The target is a DUF4843 domain-containing protein from Chitinophaga.

Target sequence: MKIFPIYFLLLTALVTGCAKSELLHYTEESNVFFSYTRFSTNYDTIMINFAFQGNRTEDSAGFYVNLLGKVTPDNRLFNMTADQSSTAVADKHYRLPVNDSLFIPANANQKLVPVKILRPADLREKTVSLFLKLSPNNNFQTNMSVFNAAATDVISATNLEIIIQDILPKPDLWDNNTSALGAYSRKKLELLVANQSLLLAKFYAGTLYSTTQLTNYSRQFQTYLNNQKNAGKTITEEDGTEMKMGSAVQ

Starting nanobody, numbered sequentially like the target: QVQLVESGGGLVQAGGSLRLSCAASGRSVSDYDMGWFRQAPGKEREFVAVVFSDGVNKDYAHSVKGRFTISRDNAKNTVYLQMNSLKPEDTAVYYCAVEIKLDDDGYEYYWGQGTQVTVSS

Computed backbone of the complex, before any changes:
Amino acid sequence: MKIFPIYFLLLTALVTGCAKSELLHYTEESNVFFSYTRFSTNYDTIMINFAFQGNRTEDSAGFYVNLLGKVTPDNRLFNMTADQSSTAVADKHYRLPVNDSLFIPANANQKLVPVKILRPADLREKTVSLFLKLSPNNNFQTNMSVFNAAATDVISATNLEIIIQDILPKPDLWDNNTSALGAYSRKKLELLVANQSLLLAKFYAGTLYSTTQLTNYSRQFQTYLNNQKNAGKTITEEDGTEMKMGSAVQ
Amino acid sequence: QVQLVESGGGLVQAGGSLRLSCAASGRSVSDYDMGWFRQAPGKEREFVAVVFSDGVNKDYAHSVKGRFTISRDNAKNTVYLQMNSLKPEDTAVYYCAVEIKLDDDGYEYYWGQGTQVTVSS
């Protein structure tokens, strides 16, 4: 069964959890508001981190724009824009749908909005944010600025953040294993994982790789690095220095 | 395509601990986000915890923060829920779920059969 019914039930519960008098006021004026629901939990922030997505060059951030008010037989445009505070750059980090596609459909109470997310190289150095904002227009008001203050979780209903990054942080286990792994670099971790056919996730969570495993993998990878150097194909760090594992596997 | 089997439920006194496991089969779940839900008698199923596919990002229902810990072991195709400081209101059937992102940016959920947790006062 698709998750859509769960999203709808949760949204209804949250709206019911607000004061009924405030809800009745909004139903006299048609309003639009964001929702993004994962595991039946509402969020005002979407996280896209390409570092855990392999070689993908694009992703999509999907969320709903919802109607509070009566459905009509007409398509009705809503006003969604990227706020000026955004550090993400249009056509570099993201691409919005065309304005003519931003409408509540006839006889419907919501629109699934896909925002294309792009993977330019600057994301490896910095995290950027796209702040999306709903603003009033001839069809809709945007009076739902606080979604559920009574549940100790306050989320925005007319603002949505998309955080975009391509950051692979140093695994916590790294510092206790530098004798085998050497200095951390993302390039080293990615090449080690590929060369030894490892699971990237086991550097970060679950049953982590043991010191013995990491030493054995590091020794094998150091042999590979040496073979590449002897073949005139020295593998380097991004600063041009020779990539080396730790002193224990030299 | 994926089958989820929960285990580790049982009867425990208030203040006690249990560890739930959810073994996945039929496909690797390493690329998917996974979570726990629960349903008490006469109530709707409610969110408990999620661990994202990166294994690092996690979220919890407010009612269980600080008491429950979700984790995953992708090599064993398994997700865990460590439940500490259990209260009678934690009594429920606990369900494991895997979330699959669809091409249209929607989400599809696959569910286990559930495991009973009963916390006596």

All structures and changes in binding described here are computed predictions, not laboratory measurements.

The first step is D33E/Y109F. The binder's D33, in CDR1, forms a salt bridge with target R38 and touches target F39, while Y109, in CDR3, lies against F39 and hydrogen bonds to its backbone. Predicted affinity falls sharply, and the nanobody can no longer be placed with confidence. The longer acid may misalign the salt bridge, or the missing hydroxyl may cost the hydrogen bond. The starting design remains the current lead.

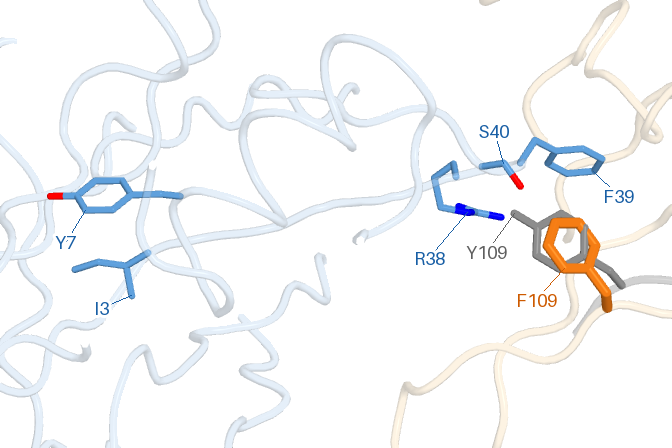
Y109F is shown with target R38, F39 and S40, with the old side chain gray, the new one orange and target residues blue. In every panel, a dashed line is a polar contact in that particular model; some don't hold up in repeat predictions, and the text doesn't count them.

Next comes D59N in CDR2, where the binder's aspartate touches target Y43 and hydrogen bonds to it. The variant is predicted to bind far more weakly, and its position on the target is uncertain. Asparagine keeps the size but loses the charge, which suggests that this contact depends on a carboxylate as the acceptor.

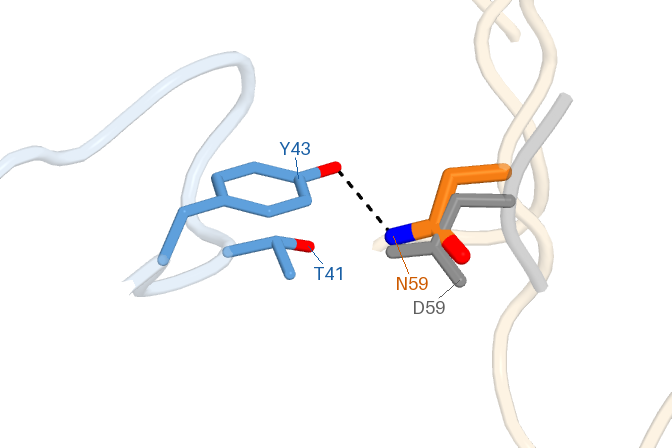
D59N is shown with target T41 and Y43.

V56P alters a CDR2 valine that rests against target Y204. Predicted affinity is about the same, and the mutation is not kept. Proline makes no consistent contact with the target, so the valine's contact probably contributes little.

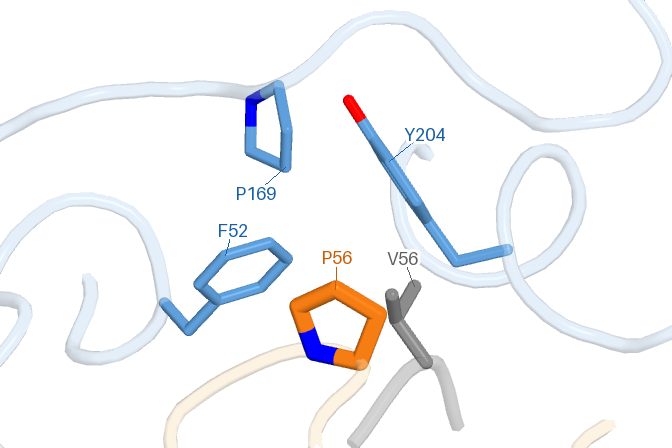
V56P is shown with target F52, P169 and Y204.

E99D/Y109F changes two CDR3 residues. The binder's E99 touches target R38 and F39 and forms a salt bridge with the arginine, while Y109 hydrogen bonds to the F39 backbone. Predicted affinity decreases greatly, leaving no reliable arrangement to inspect. Y109F is shared with the first step and so comes under suspicion, but the shortened acid could also be responsible.

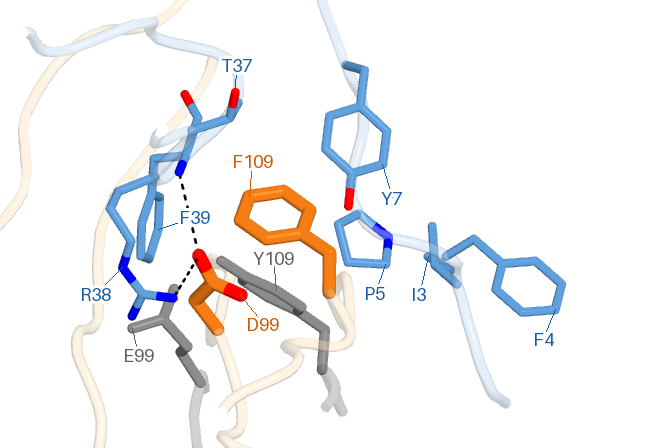
E99D/Y109F is shown with target residues including T37, R38 and F39.

G55W puts tryptophan in place of a CDR2 glycine that only grazes target A205. Predicted affinity rises, and this variant becomes the current lead. W55 lies against target F52, L200, A201 and Y204, the last three in a helical region. The likely gain is that the broad indole ring covers a hydrophobic patch that glycine, having no side chain, leaves open.

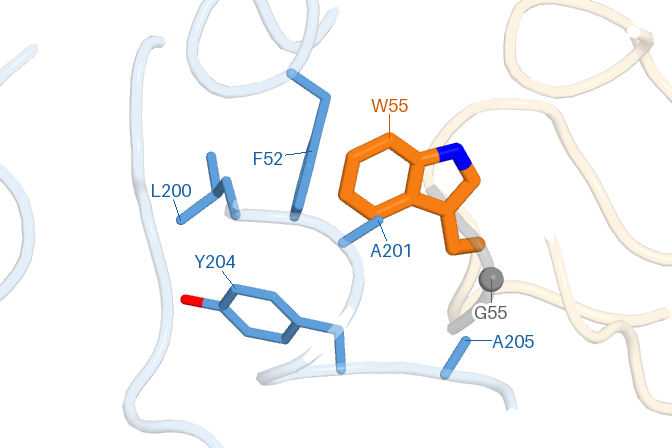
G55W is shown with target F52, L200, A201, Y204 and A205.

With W55 in place, D59A trims the binder aspartate that hydrogen bonds to target Y43. There is a large decrease in predicted affinity, and no dependable model of the complex emerges. Alanine cannot accept that hydrogen bond, so this agrees with D59N in pointing to the carboxylate.

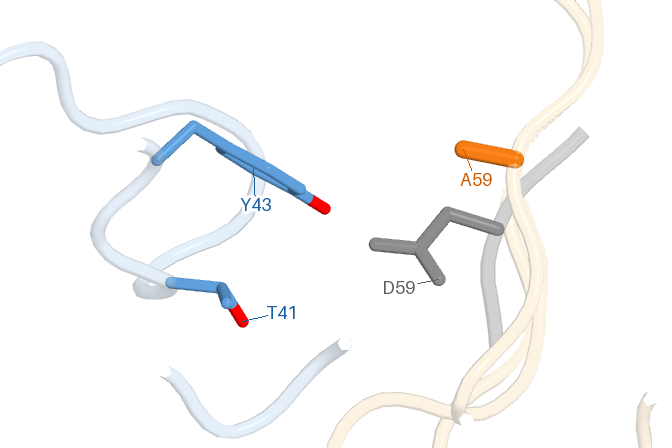
D59A is shown with target T41 and Y43.

Y107F removes the hydroxyl from a CDR3 tyrosine that leans on target R38. Predicted affinity is essentially unchanged, and the current lead keeps its tyrosine. Phenylalanine makes the same contact, so the hydroxyl appears dispensable here.

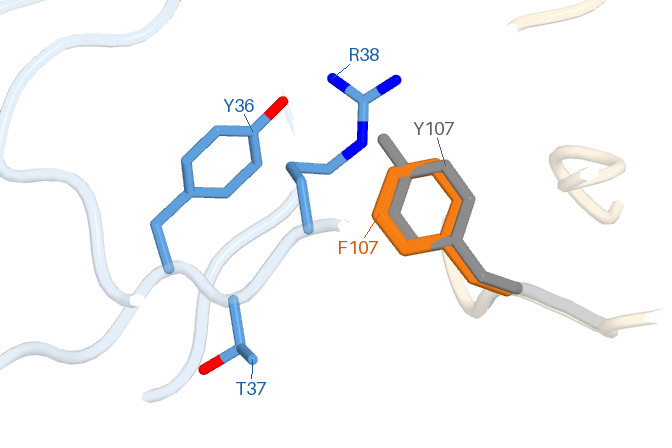
Y107F is shown with target Y36, T37 and R38.

The next step, G35F, replaces a CDR1 glycine in marginal contact with target F39. Predicted affinity falls steeply, and the nanobody has no clear placement. In the current lead, F39 is already surrounded by the binder's D33, F37, F47, V50, E99 and Y109. Glycine probably leaves room for the target's ring, which an added phenylalanine would crowd out.

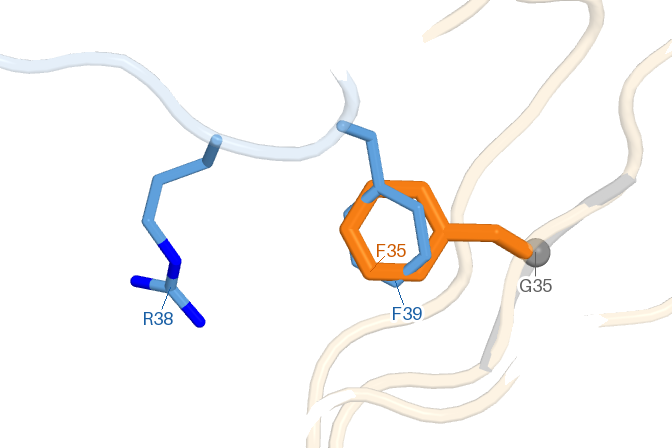
G35F is laid onto the earlier design's pose, with target R38 and F39.

F52Y/G106L changes two binder residues with only faint contacts: F52 in CDR2, near target Y43, and G106 in CDR3, near target L112. This variant is predicted to bind much more weakly. Y52 gains a hydrogen bond to Y43 and L106 meets L112, but the nanobody shifts. Its W55 leaves target F52 and L200 while picking up A205, and its D59 no longer sits closely against Y43. The new contacts seem to cost more valuable ones, though neither mutation can be singled out.

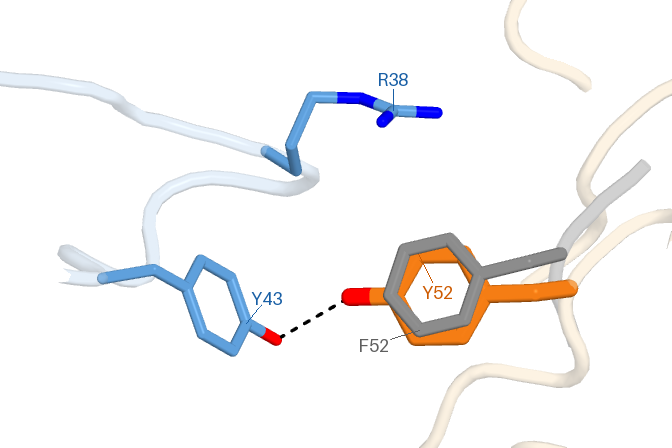
The binder's F52Y is shown with target R38 and Y43.

E99D now appears alone, shortening the CDR3 acid that contacts target R38 and F39. Predicted affinity holds about level, and E99 stays. Aspartate preserves the salt bridge and the F39 contact, while the binder's D105 trades target G62 for P114. Either acid seems to serve, which makes Y109F the likelier cause of the loss with E99D/Y109F, although that pair was tried before W55 was present.

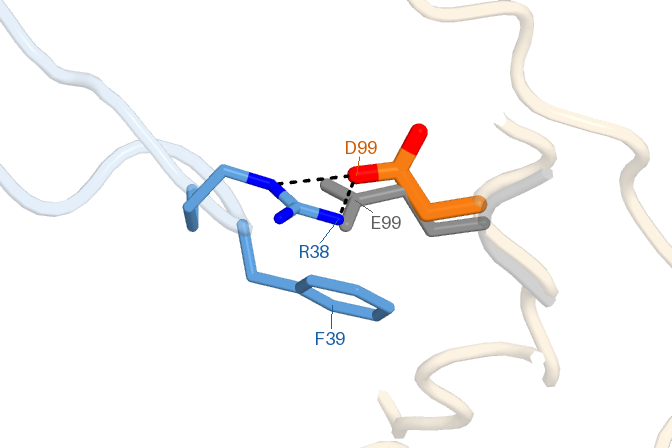
E99D is shown with target R38 and F39.

D104I swaps a CDR3 aspartate that just brushes target L112 for a hydrophobic residue. Predicted affinity decreases. Isoleucine makes no better contact with L112, and the neighboring binder residue D105 loses its contact with target G62. The branched side chain may disturb the loop without burying enough surface to compensate.

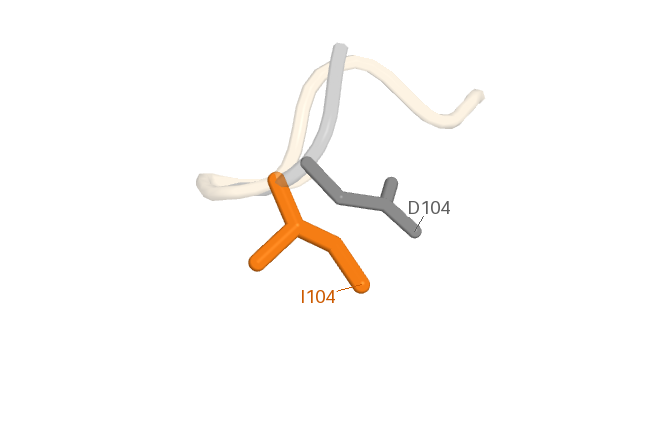
D104I is shown with no target residue close enough to be drawn.

D33Q/G35L neutralizes the CDR1 partner of target R38 and enlarges the glycine beside target F39. Predicted affinity falls a long way, and the geometry of the complex becomes uncertain. Loss of the salt bridge or crowding of F39 could each explain this, the latter in keeping with G35F.

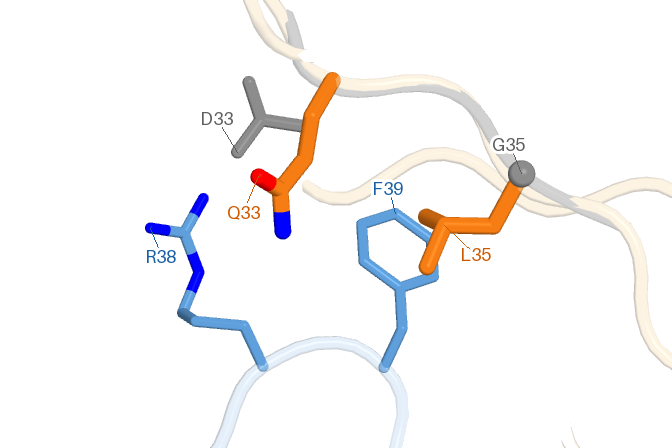
D33Q/G35L is laid onto the earlier design's pose, with target R38 and F39.

Y107R returns to the CDR3 tyrosine lying against target R38. The variant is predicted to bind more tightly and becomes the current lead, carrying G55W/Y107R. R107 still touches R38, and the binder's F52 now does too. Two positive charges this close would ordinarily repel, so the contacts do not fully explain the gain. Arginines can stack their flat ends, however, and the binder's D33 and E99 may offset the charge.

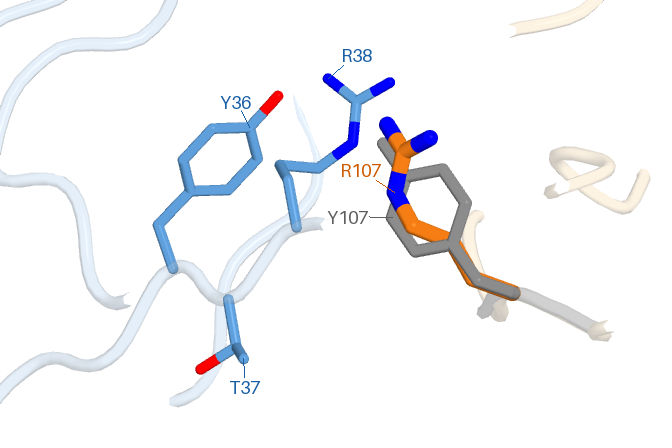
Y107R is shown with target Y36, T37 and R38.

D59L puts a nonpolar side chain where the binder's aspartate meets target Y43. Predicted affinity decreases sharply, with no trustworthy placement of the nanobody. Leucine branches much as aspartate does, but cannot hydrogen bond through its side chain. Asparagine, alanine and leucine all lack the carboxylate, which is the simplest explanation for their shared outcome.

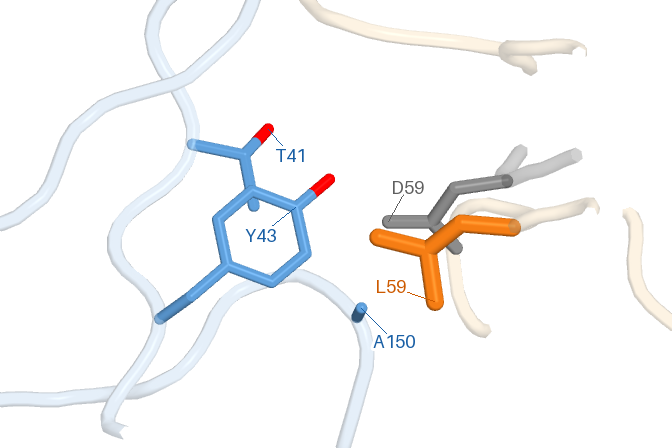
D59L is shown with target T41, Y43 and A150.

G35R introduces a long, charged residue at the CDR1 glycine bordering target F39. The result is a large fall in predicted affinity, and how the chains meet is unresolved. Aromatic, aliphatic and charged replacements have now all accompanied large losses, leucine as part of a pair, so lack of space is the likely common cause.

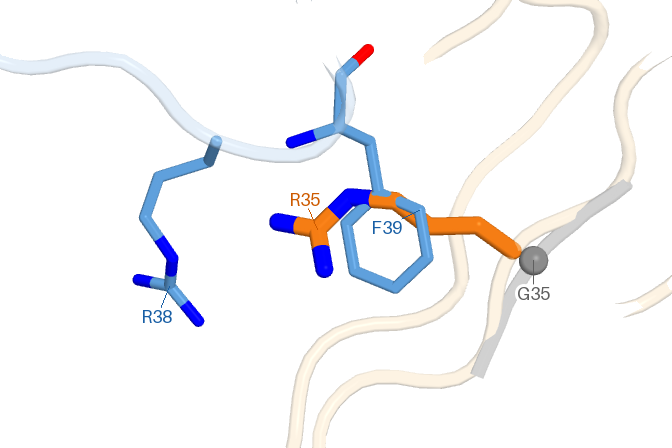
G35R is laid onto the earlier design's pose, with target R38 and F39.

M34L/G106Y changes a CDR1 methionine that scarcely reaches target F39 and the CDR3 glycine that skims target L112. Predicted affinity increases, and both mutations join the current lead. L34 remains at the margin of F39, whereas Y106 settles against L112. That added contact is a plausible source of the gain, but the mutations are not tested separately. Leucine at 106 also reached L112 in F52Y/G106L, so touching it does not guarantee an improvement.

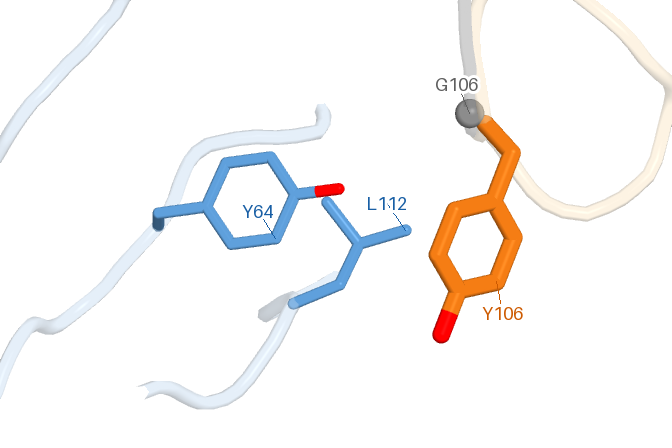
G106Y is shown with target Y64 and L112.

W55Y/D105E alters the CDR2 tryptophan covering target F52, L200, A201 and Y204, along with the CDR3 aspartate that hydrogen bonds to target S60 and touches G62 and L112. The variant is predicted to bind far more weakly and cannot be positioned reliably. A smaller ring may cover the hydrophobic patch less well, or a longer acid may fit poorly beside S60; this step cannot tell the two apart.

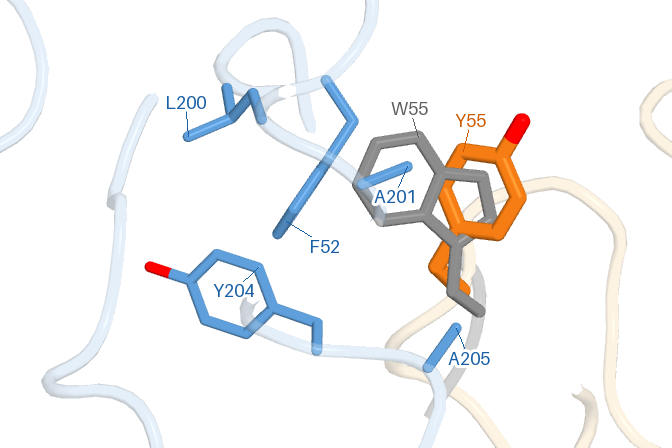
W55Y is shown with target F52, L200, A201, Y204 and A205.

The best design overall carries M34L/G55W/G106Y/Y107R. It has a confidently modelled interface and is predicted to bind far more tightly than the starting nanobody.

Final sequence: QVQLVESGGGLVQAGGSLRLSCAASGRSVSDYDLGWFRQAPGKEREFVAVVFSDWVNKDYAHSVKGRFTISRDNAKNTVYLQMNSLKPEDTAVYYCAVEIKLDDDYREYYWGQGTQVTVSS

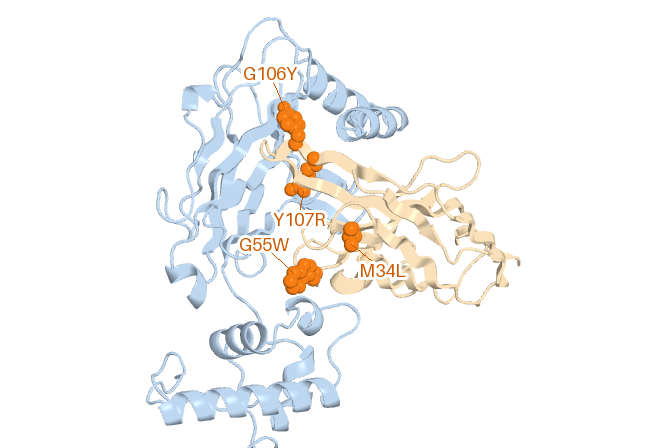
The final complex is shown with the target pale blue, the binder pale orange and the side chains that differ from the start as orange spheres.

The predictions favor a binder built around target R38 and F39. The binder's F37, F47, V50 and Y109 give F39 a hydrophobic surround, and glycine at 35 appears to leave it room. Tyrosine is the safer choice at 109, probably for its hydrogen bond, although it was never changed alone. Acids at binder positions 33 and 99 pair with R38, with either length tolerated at 99, and arginine is preferred over tyrosine or phenylalanine at 107. Aspartate at binder position 59, facing target Y43, is strongly favored over every replacement tried.

Beyond this center, the predictions favor tryptophan at 55 for the hydrophobic patch around target L200 and Y204, and tyrosine at 106 against target L112, introduced together with leucine at 34. The best design also retains the salt bridge from binder K101 to target D59, and hydrogen bonds from binder D105, R72 and D73 to target S60, G206 and T207 respectively, though their individual worth is untested. The changes to avoid in the binder are bulk at 35, loss of the carboxylate at 59, isoleucine at 104, and added contacts that pull W55 and D59 away from their partners.